# Tuning a minibinder against Thermicanus RecX

The target is the regulatory protein RecX from Thermicanus: MKGGRMVGGKGEHYRVEKLTEKGEGRWRIFLSNGEEIEVEEEVVIDHRLLPGQEISSSILDEVDNLNRVASGYGKAISYLSYRPRSTAEVKQYLIGKGYEREAAMILKRLEEKGYLDDRTFAATWVRDRLALKPRGSLLLRKELEEKGIREEWIEEALSTVRPEMEEEEALRLGRKKIATLRGREWDEIKGRLLRYLFQKGYSFPVIESILPTLKEDFRREEE

The starting design is an 85-residue minibinder: SRRKRRSDDQRDALFKIIFRTSLKLAPDPEERELVEEMFSEFYSTGEPGDYSVDELFAVYEQIKEALEEAREEKIRLWYRRRRRR

A model of the two together, with the target as the first chain:
């Protein structure tokens, strides 16, 4: 029988002969069959590619995939170091870095390790955005949809925004806006207020509910 | 020293790989300090050549677990502080 069955078959093992560093974080691995492979250093430790170790020949078919997953995972970890991110944000980041094929595997690992939690992300997004600047619920919903958050988590996060708090914030913004429009007639101010508050994400019912108060405030300041 | 000890070269390479890989998993300063502290403690007992390959892999697993726990706590604290308002 031809000896070719002993090489490249399933269940065949090679011994690692030597490894040399080829650059920052890249290693050349010399195998007992005379082949050389180049791997990310994470792959070295994950698969024990050290001299004297035996490895399955099946790993040779996966080298490129293993290298790309290791590289992309490391980049995702660094991306997440600045702040929590939605799953969709990390996915788009990985695609932009050329890891579209590997993204599903990388995202799954990140989720299993607790780096991704879209439910908590949504709740925090709403709270943090409102703490920084007043925003209406329509804008917050749109922002969370753009982050790829599942509808049930969006609804849960938005349920914490009380209607009276939203009206109070819209009133405060309206008063500030009026102050920048001194010398104008109310009809012009009203038009600018409607556009401004709608752009901030407040619904027409909310805006209409506070207009009488803003009109009264405007008249008092003229006196 | 520079005279060739092949098993020392293997353990030196493995130690370098573990250290740099751990730092890639710890991109922020607090996580890097954790990794460096764990390595300093490990080094206080010997050189890389004084440890078996299996012992060096065990160190790596311990570091990964510590980073995972530290990150989970960091994220939890981040959300808690932001929620306090």
């Amino acid at each position: 029988m031809k000896g070719g069955r002993m090489v490249g078959g399933k269940g065949e093992h090679y011994r690692v002969e030597k490894l040399t560093e080829k650059g920052e974080g890249r290693w050349r691995i010399f195998l007992s069959n005379g082949e050389e492979i180049e791997v990310e250093e994470e792959v070295v430790i994950d698969h024990r590619l050290l001299p004297g170790q035996e490895i399955s020949s099946s790993i040779l078919d996966e080298v490129d995939n293993l290298n790309r997953v290791a590289s992309g995972y490391g980049k995702a970890i660094s991306y997440l170091s600045y702040r929590p991110r939605s799953t969709a944000e990390v996915k788009q980041y990985l695609i932009g870095k050329g890891y579209e094929r590997e993204a599903a595997m990388i995202l799954k690992r990140l989720e299993e390790k607790g780096y991704l939690d879209d439910r908590t992300f949504a709740a925090t997004w709403v709270r943090d955005r409102l703490a920084l600047k007043p925003r209406g619920s329509l804008l917050l919903r749109k922002e969370l949809e753009e982050k790829g958050i599942r509808e049930e988590w969006i609804e849960e996060a938005l349920s914490t925004v009380r209607p009276e708090m939203e009206e109070e914030e819209a009133l405060r913004l309206g008063r500030k806006k009026i102050a920048t429009l001194r010398g104008r007639e109310w009809d012009e101010i009203k038009g600018r207020l409607l556009r401004y508050l709608f752009q901030k994400g407040y619904s027409f019912p909310v805006i209409e509910s506070i207009l009488p108060t803003l009109k009264e405030d405007f008249r008092r300041e003229e006196e | 020293s520079r005279r060739k000890r092949r098993s020392d070269d293997q353990r030196d390479a493995l130690f370098k790989i573990i250290f740099r890989t751990s730092l890639k998993l710890a991109p922020d300063p607090e996580e890097r300090e954790l990794v460096e502290e764990m390595f300093s403690e490990f080094y206080s007992t010997g050189e890389p050549g004084d440890y078996s390959v299996d012992e060096l892999f065990a160190v790596y697993e311990q570091i990964k677990e510590a980073l995972e726990e530290a990150r989970e706590e960091k994220i939890r604290l981040w959300y808690r502080r932001r929620r306090r308002r």

The binder's helix 1 lies across a hydrophobic patch formed by target W27, V44, I45 and L50, bordered by the acidic E21, E41 and E42. Binder helix 3 meets the same patch, then runs past target Y115 toward T124. All structures and effects described here are computed by prediction, and none is measured. Each mutant is compared with the current lead, initially the starting design.

## I18L+P27I

Binder I18 grazes target I45, while binder P27, in a loop, rests on target S78 and S81. With both mutated, predicted binding is reduced. L18 packs on target I45 and I27 on target Y115, but the pose shifts and binder W78 and Y79 leave target P84. Losing the rigid proline may contribute, though the two mutations cannot be separated.

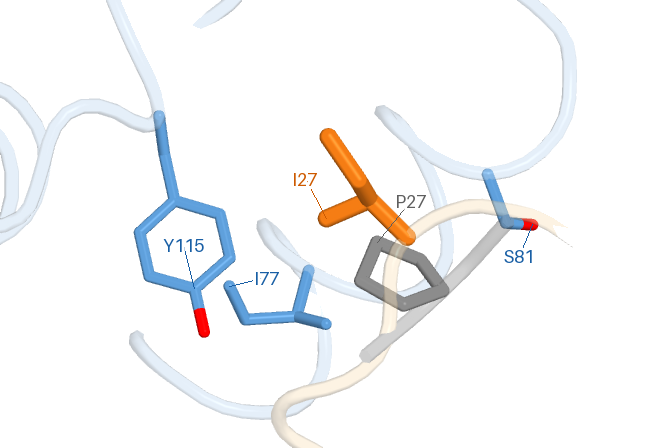
P27I near target I77, S81 and Y115, with the old binder overlaid on the new pose (old side chain gray, new one orange, target residues blue). These views use one predicted model apiece and draw its polar contacts as dashes; the discussion ignores those that don't recur across predictions.

## F57Y

Binder F57, in helix 3, lies against target I45, R48 and L50. Adding a hydroxyl makes the modelled interaction stronger. Y57 gives up L50 but keeps the other two and hydrogen bonds to the backbone of I45. Tyrosine probably suits this spot by combining ring packing with a polar tip. F57Y is carried forward.

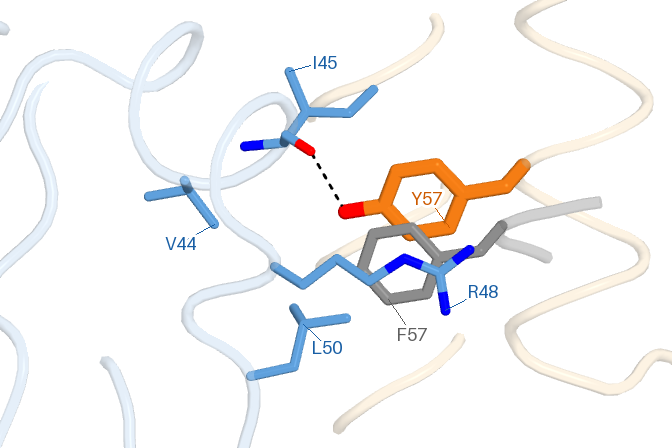
F57Y beside target V44, I45, R48 and L50.

## Y57I

The newly installed Y57, which touches target I45 and R48, now becomes isoleucine. This is expected to hurt. I57 reaches only R48, losing both the packing and the hydrogen bond with I45. A short, branched side chain apparently cannot span what either aromatic ring covers, so tyrosine stays.

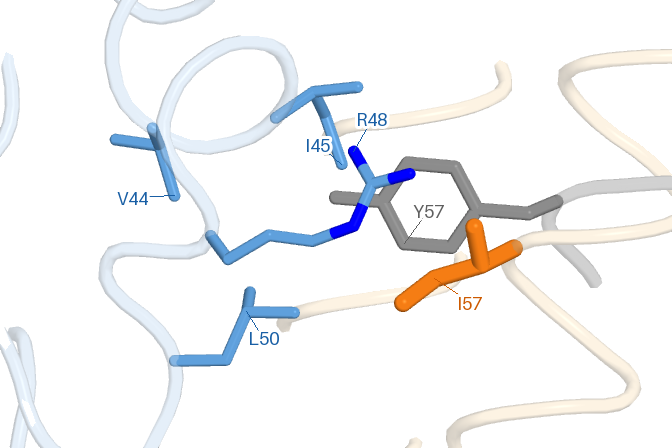
Y57I with target V44, I45, R48 and L50.

## K24R+P27T

Binder K24 forms salt bridges with target E41 and E42, and binder P27 contacts target I77, S78 and S81. Predicted binding is essentially unchanged. R24 preserves both salt bridges, as befits another cation, and T27 settles on target S81 and Y115 in a shifted pose. Neither mutation is kept.

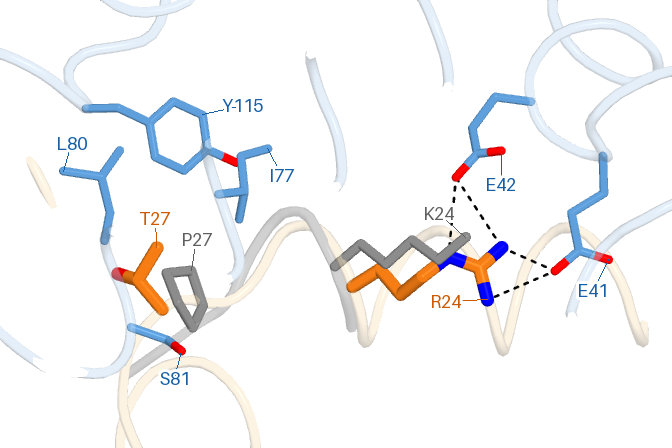
K24R+P27T near target E41, E42, I77, S81 and Y115, with the old binder overlaid on the new pose.

## E72L

Binder E72, in helix 3, has no stable contact with the target. With leucine there, the modelled interaction gets weaker. L72 packs on target G114, and binder E68 gains a salt bridge to target K113, so the contacts do not explain the decline. The current lead keeps its glutamate.

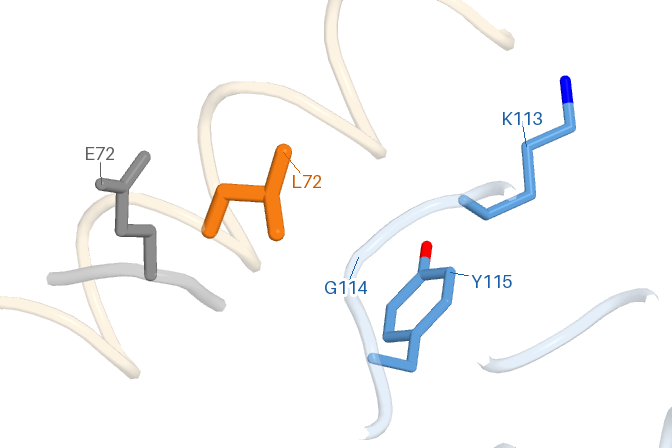
E72L beside target K113, G114 and Y115.

## L14V+L25Y

Both positions lie in helix 1, where binder L14 packs on target L50 and binder L25 only brushes target Y73 and I77. The pair improves predicted binding and joins the current lead.

V14 touches target L50 and P51, while Y25 packs on target E42 and Y73 and hydrogen bonds to D46. Tyrosine plausibly fills an underused space, with its hydroxyl suited to the acidic rim, but neither mutation is tested alone. The pose shifts: binder Q10 gains target K18 and the backbone of L19, and binder Y57 loses its hydrogen bond, which is evidently dispensable in this pose.

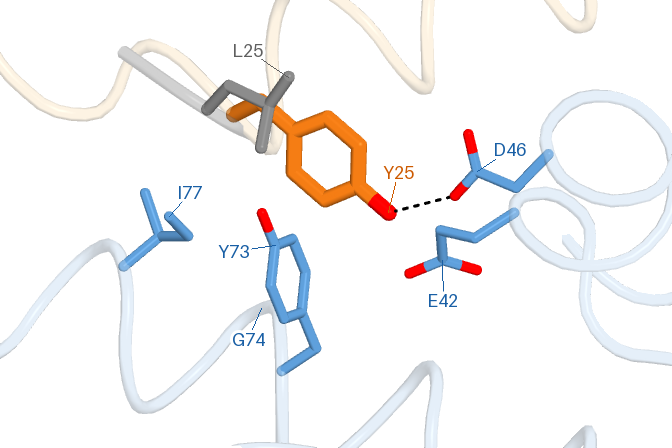
L25Y among target E42, D46, Y73, G74 and I77.

## W78M+Y79H

Near the end of helix 3, binder W78 by now scarcely reaches target Y82, and binder Y79 lies on target P84 and T124. The modelled interaction gets stronger, and both mutations are retained.

M78 packs on target T120, A123 and T124, while H79 lies against target R119 and hydrogen bonds to T120. A flexible methionine and a smaller polar ring may fit this helical face more closely than two bulky aromatics. The credit belongs to the pair.

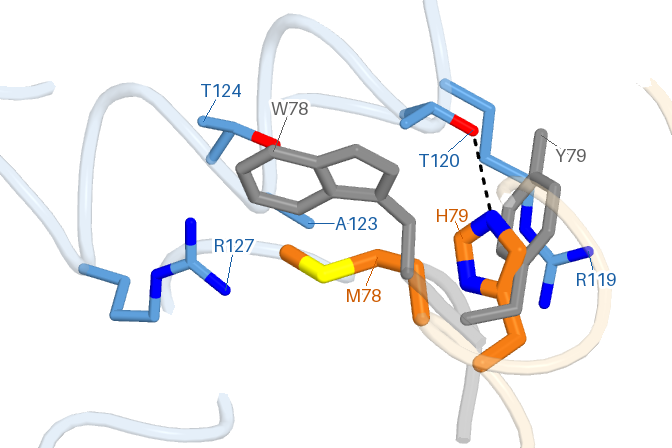
W78M+Y79H near target R119, T120, A123 and T124, with the old binder overlaid on the new pose.

## I17M

Binder I17 sits in the middle of the hydrophobic patch, touching target W27, E41, V44 and I45. Methionine here reduces predicted binding. It reaches the same residues, but binder Q10 loses target K18, L19 and P51. Isoleucine's compact branched shape may seat helix 1 better than a longer, flexible chain.

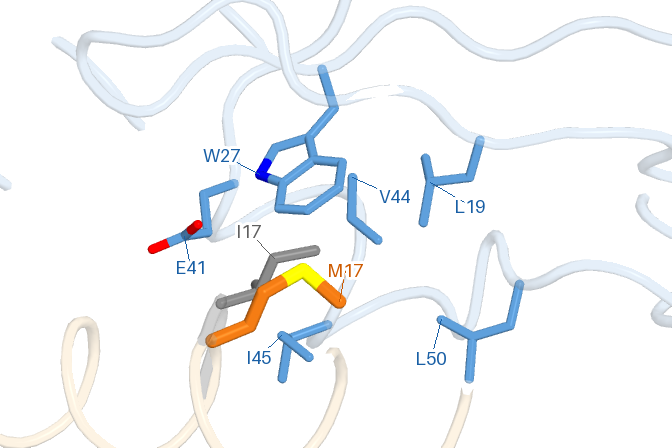
I17M amid target W27, E41, V44 and I45.

## R71F+E73N

Binder R71 packs on target G114 and Y115 and hydrogen bonds to Y115 and the backbone of K113. Binder E73 has no lasting partner. Together, these mutations are expected to hurt a great deal.

F71 packs on target L80 and Y115 but cannot reproduce arginine's hydrogen bonds, and N73 remains unengaged. The pose shifts, and binder Y25 loses its packing on target E42, D46 and I77. R71F is the likelier cause, although E73N could affect the binder's own fold.

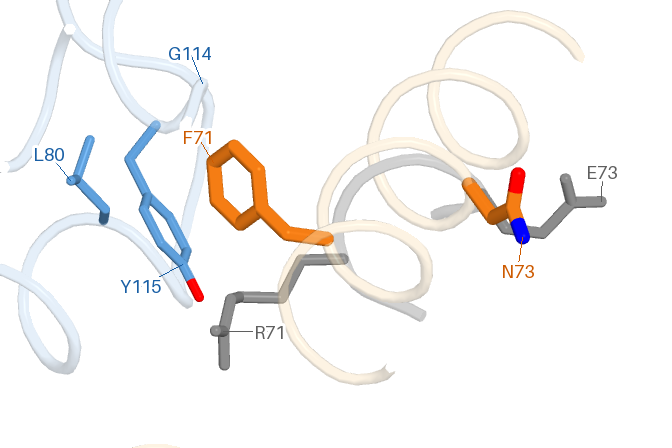
R71F+E73N near target L80, G114 and Y115, with the old binder overlaid on the new pose.

## E72L in the updated lead

Binder E72 still lacks a steady partner on the target when leucine is tried again. This time the modelled interaction gets much weaker. L72 packs on target G114 and Y115, but in a shifted pose where binder Q10 leaves target K18 and L19, and binder A13 leaves target W27. The new hydrophobic contact may favor a poorer overall placement.

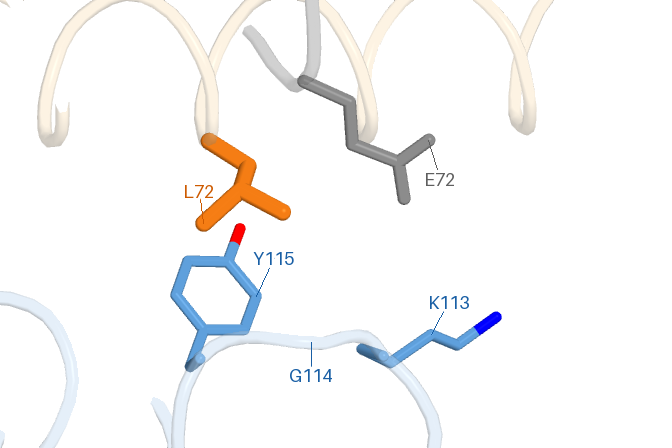
E72L near target K113, G114 and Y115, with the old binder overlaid on the new pose.

## I17M+E72L

This mutant replaces both binder I17, on the patch around target W27 and I45, and the unpartnered binder E72. Predicted binding falls sharply. M17 keeps isoleucine's neighbors, L72 just skims target E112 and G114, and binder Q10 again loses target K18, L19 and P51. Each mutation is unfavorable alone, and neither rescues the other.

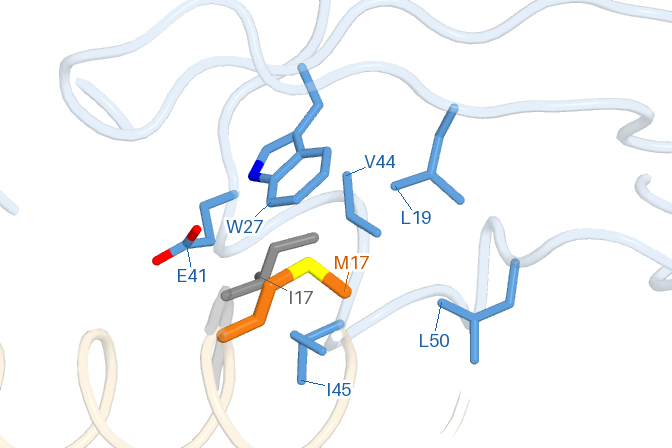
I17M, from I17M+E72L, with target W27, E41, V44 and I45.

## I17M+R71F

Here binder I17, on the hydrophobic patch, changes along with binder R71, which hydrogen bonds to target K113 and Y115. The modelled interaction becomes far weaker. M17 keeps the same partners and F71 spreads across target I77, L80, S81 and Y115, yet arginine's hydrogen bonds vanish and the pose shifts. The drop exceeds that of I17M alone, suggesting that broader packing at position 71 does not replace polar anchoring.

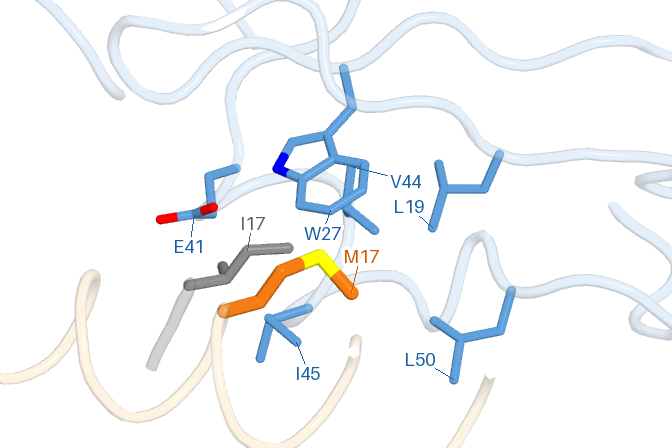
I17M, from I17M+R71F, with target W27, E41, V44 and I45.

## T21N+P27Y

Binder T21 packs on target E42 and I45, and binder P27 on target I77, S81 and Y115. Predicted binding is reduced. N21 loses I45, perhaps because asparagine lacks threonine's methyl group, while Y27 trades target I77 for L80. Either mutation could be responsible, and neither is kept.

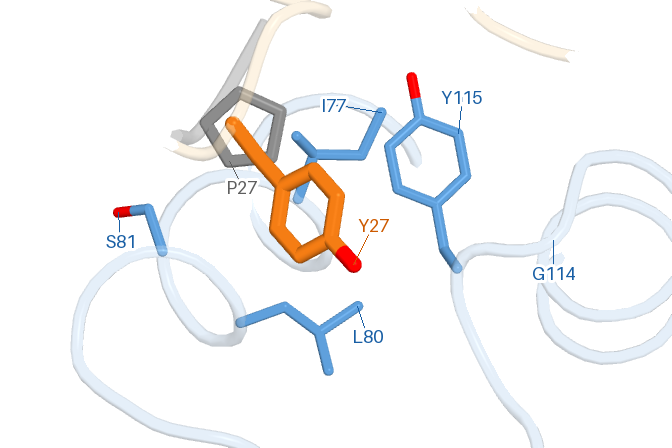
P27Y beside target I77, L80, S81, G114 and Y115.

## R5E+A58E

Neither binder R5, in helix 1, nor binder A58, in helix 3, holds a steady target contact. Making both glutamate leaves predicted binding about the same. The new side chains find no partners either, which probably explains why the added negative charge is tolerated. The current lead stands.

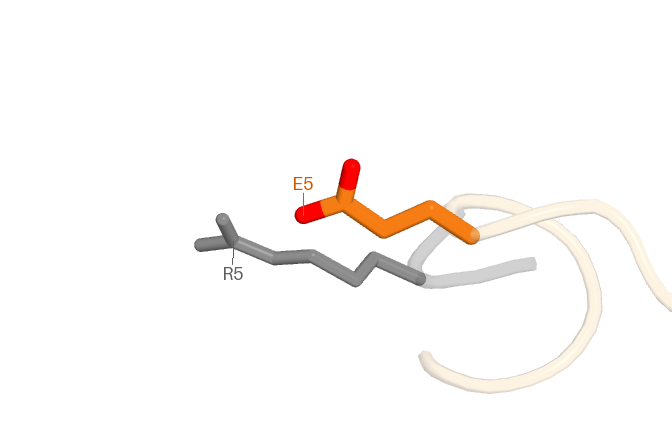
R5E, with no target residue close enough to be drawn.

## K16I

Binder K16 forms a salt bridge with target E21 at the edge of the patch. Isoleucine in its place is expected to hurt. I16 makes no stable contact, and binder Q10 and V14 lose partners nearby. The position appears to need lysine's reach and positive charge.

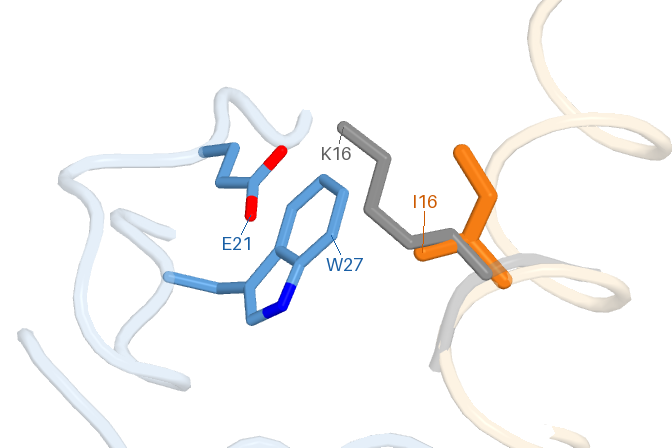
K16I near target E21 and W27.

## K24F+I75Y

Binder K24 packs against target E42 and forms a salt bridge with it, while binder I75 rests on target D117. With aromatics at both positions, predicted binding is greatly reduced. Neither ring finds a steady partner, and binder I17 loses target I45. Removing a cation beside acidic residues is a plausible cause, since the earlier mutant carrying R24 holds level, but I75Y may share the blame.

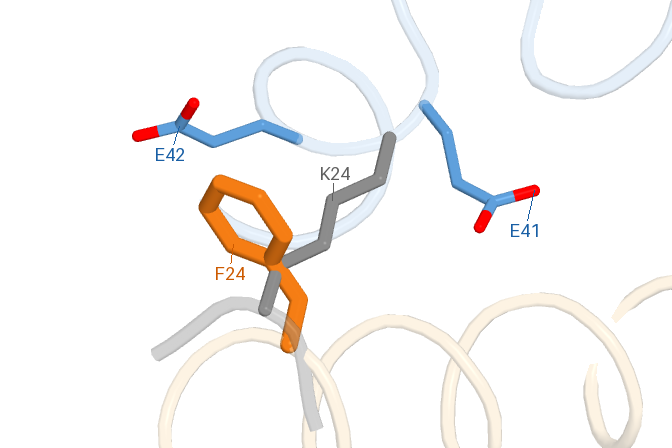
K24F beside target E41 and E42.

## Y25R+Y60F

Binder Y25 packs on target E42, D46, Y73 and I77, and binder Y60 on target I45. Both tyrosines hydrogen bond to target D46. The modelled interaction gets much weaker, and the prediction yields no reliable placement from which to read new contacts. The pair removes both hydroxyls serving D46 and the ring at position 25, which may unseat the interface.

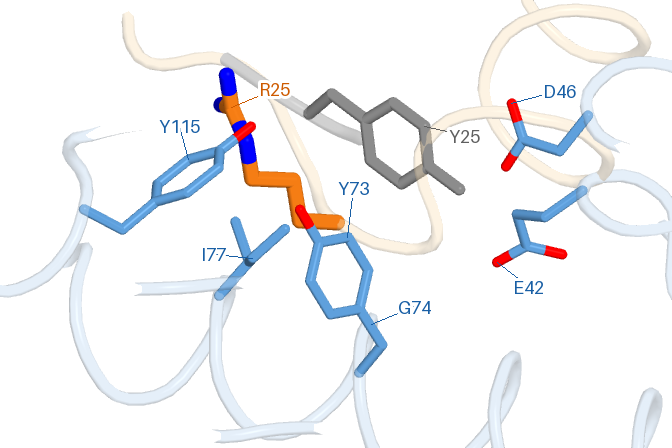
Y25R near target E42, D46, Y73, I77 and Y115, with the mutant overlaid on the earlier design's pose.

## I17R+R20Q

Binder I17 contacts target W27, E41, V44 and I45, and binder R20 forms salt bridges with target E21 and E41. Predicted binding drops steeply, and the binder's position becomes too uncertain to assign contacts. Putting a charge into the hydrophobic patch while removing one from its acidic border probably mismatches both surfaces, though their separate costs are unknown.

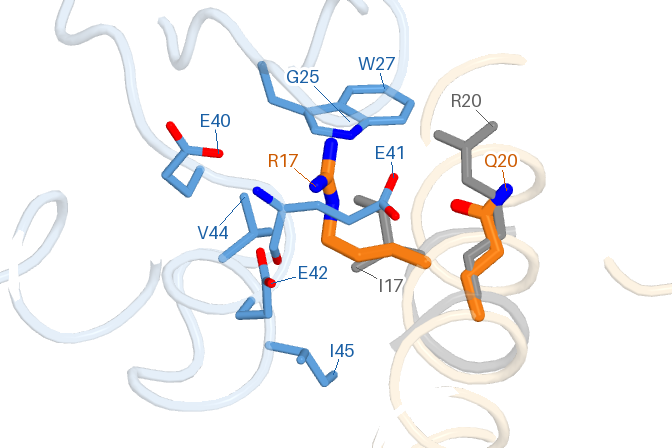
I17R+R20Q near target W27, E41, E42, V44 and I45, with the mutant overlaid on the earlier design's pose.

## The resulting design

The best design carries L14V+L25Y+F57Y+W78M+Y79H: SRRKRRSDDQRDAVFKIIFRTSLKYAPDPEERELVEEMFSEFYSTGEPGDYSVDELYAVYEQIKEALEEAREEKIRLMHRRRRRR

Its predicted binding is far better than that of the starting design, and its interface is modelled with confidence.

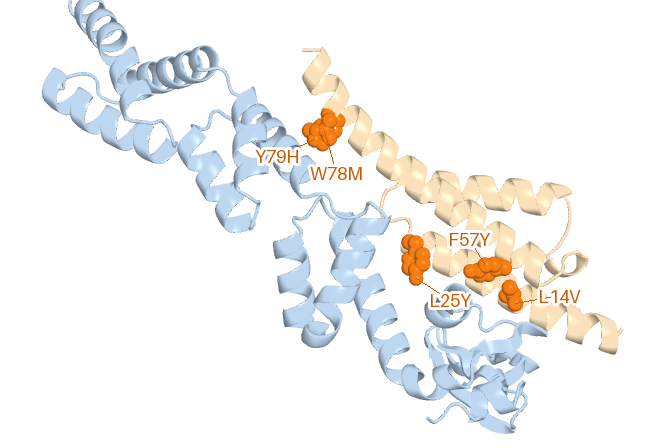
The whole final complex, with the target pale blue, the binder pale orange and side chains that differ from the start as orange spheres.

## What RecX wants from a binder

The predictions favor a hydrophobic center with polar partners around it. Binder I17 supplies a compact, branched side chain against target W27, V44 and I45, while V14 and an aromatic at 57, preferably tyrosine, cover target L50. Positive side chains at binder positions 16, 20 and 24 match target E21, E41 and E42, and tyrosines at 25 and 60 combine packing with hydrogen bonds to target D46.

Farther along helix 3, the predictions favor binder R71 hydrogen bonding to target K113 and Y115, and the M78 and H79 pair against the target helix bearing T120. Many of these preferences come from double mutants, so individual contributions remain uncertain.

The models argue against methionine at binder position 17, isoleucine at 16 or 57, and leucine at 72. Mutants that bury a charge in the central patch, or swap the cations at 24 or 71 for phenylalanine, also fare poorly in prediction. Extra hydrophobic contact is not expected to help when it disturbs the seating of helix 1.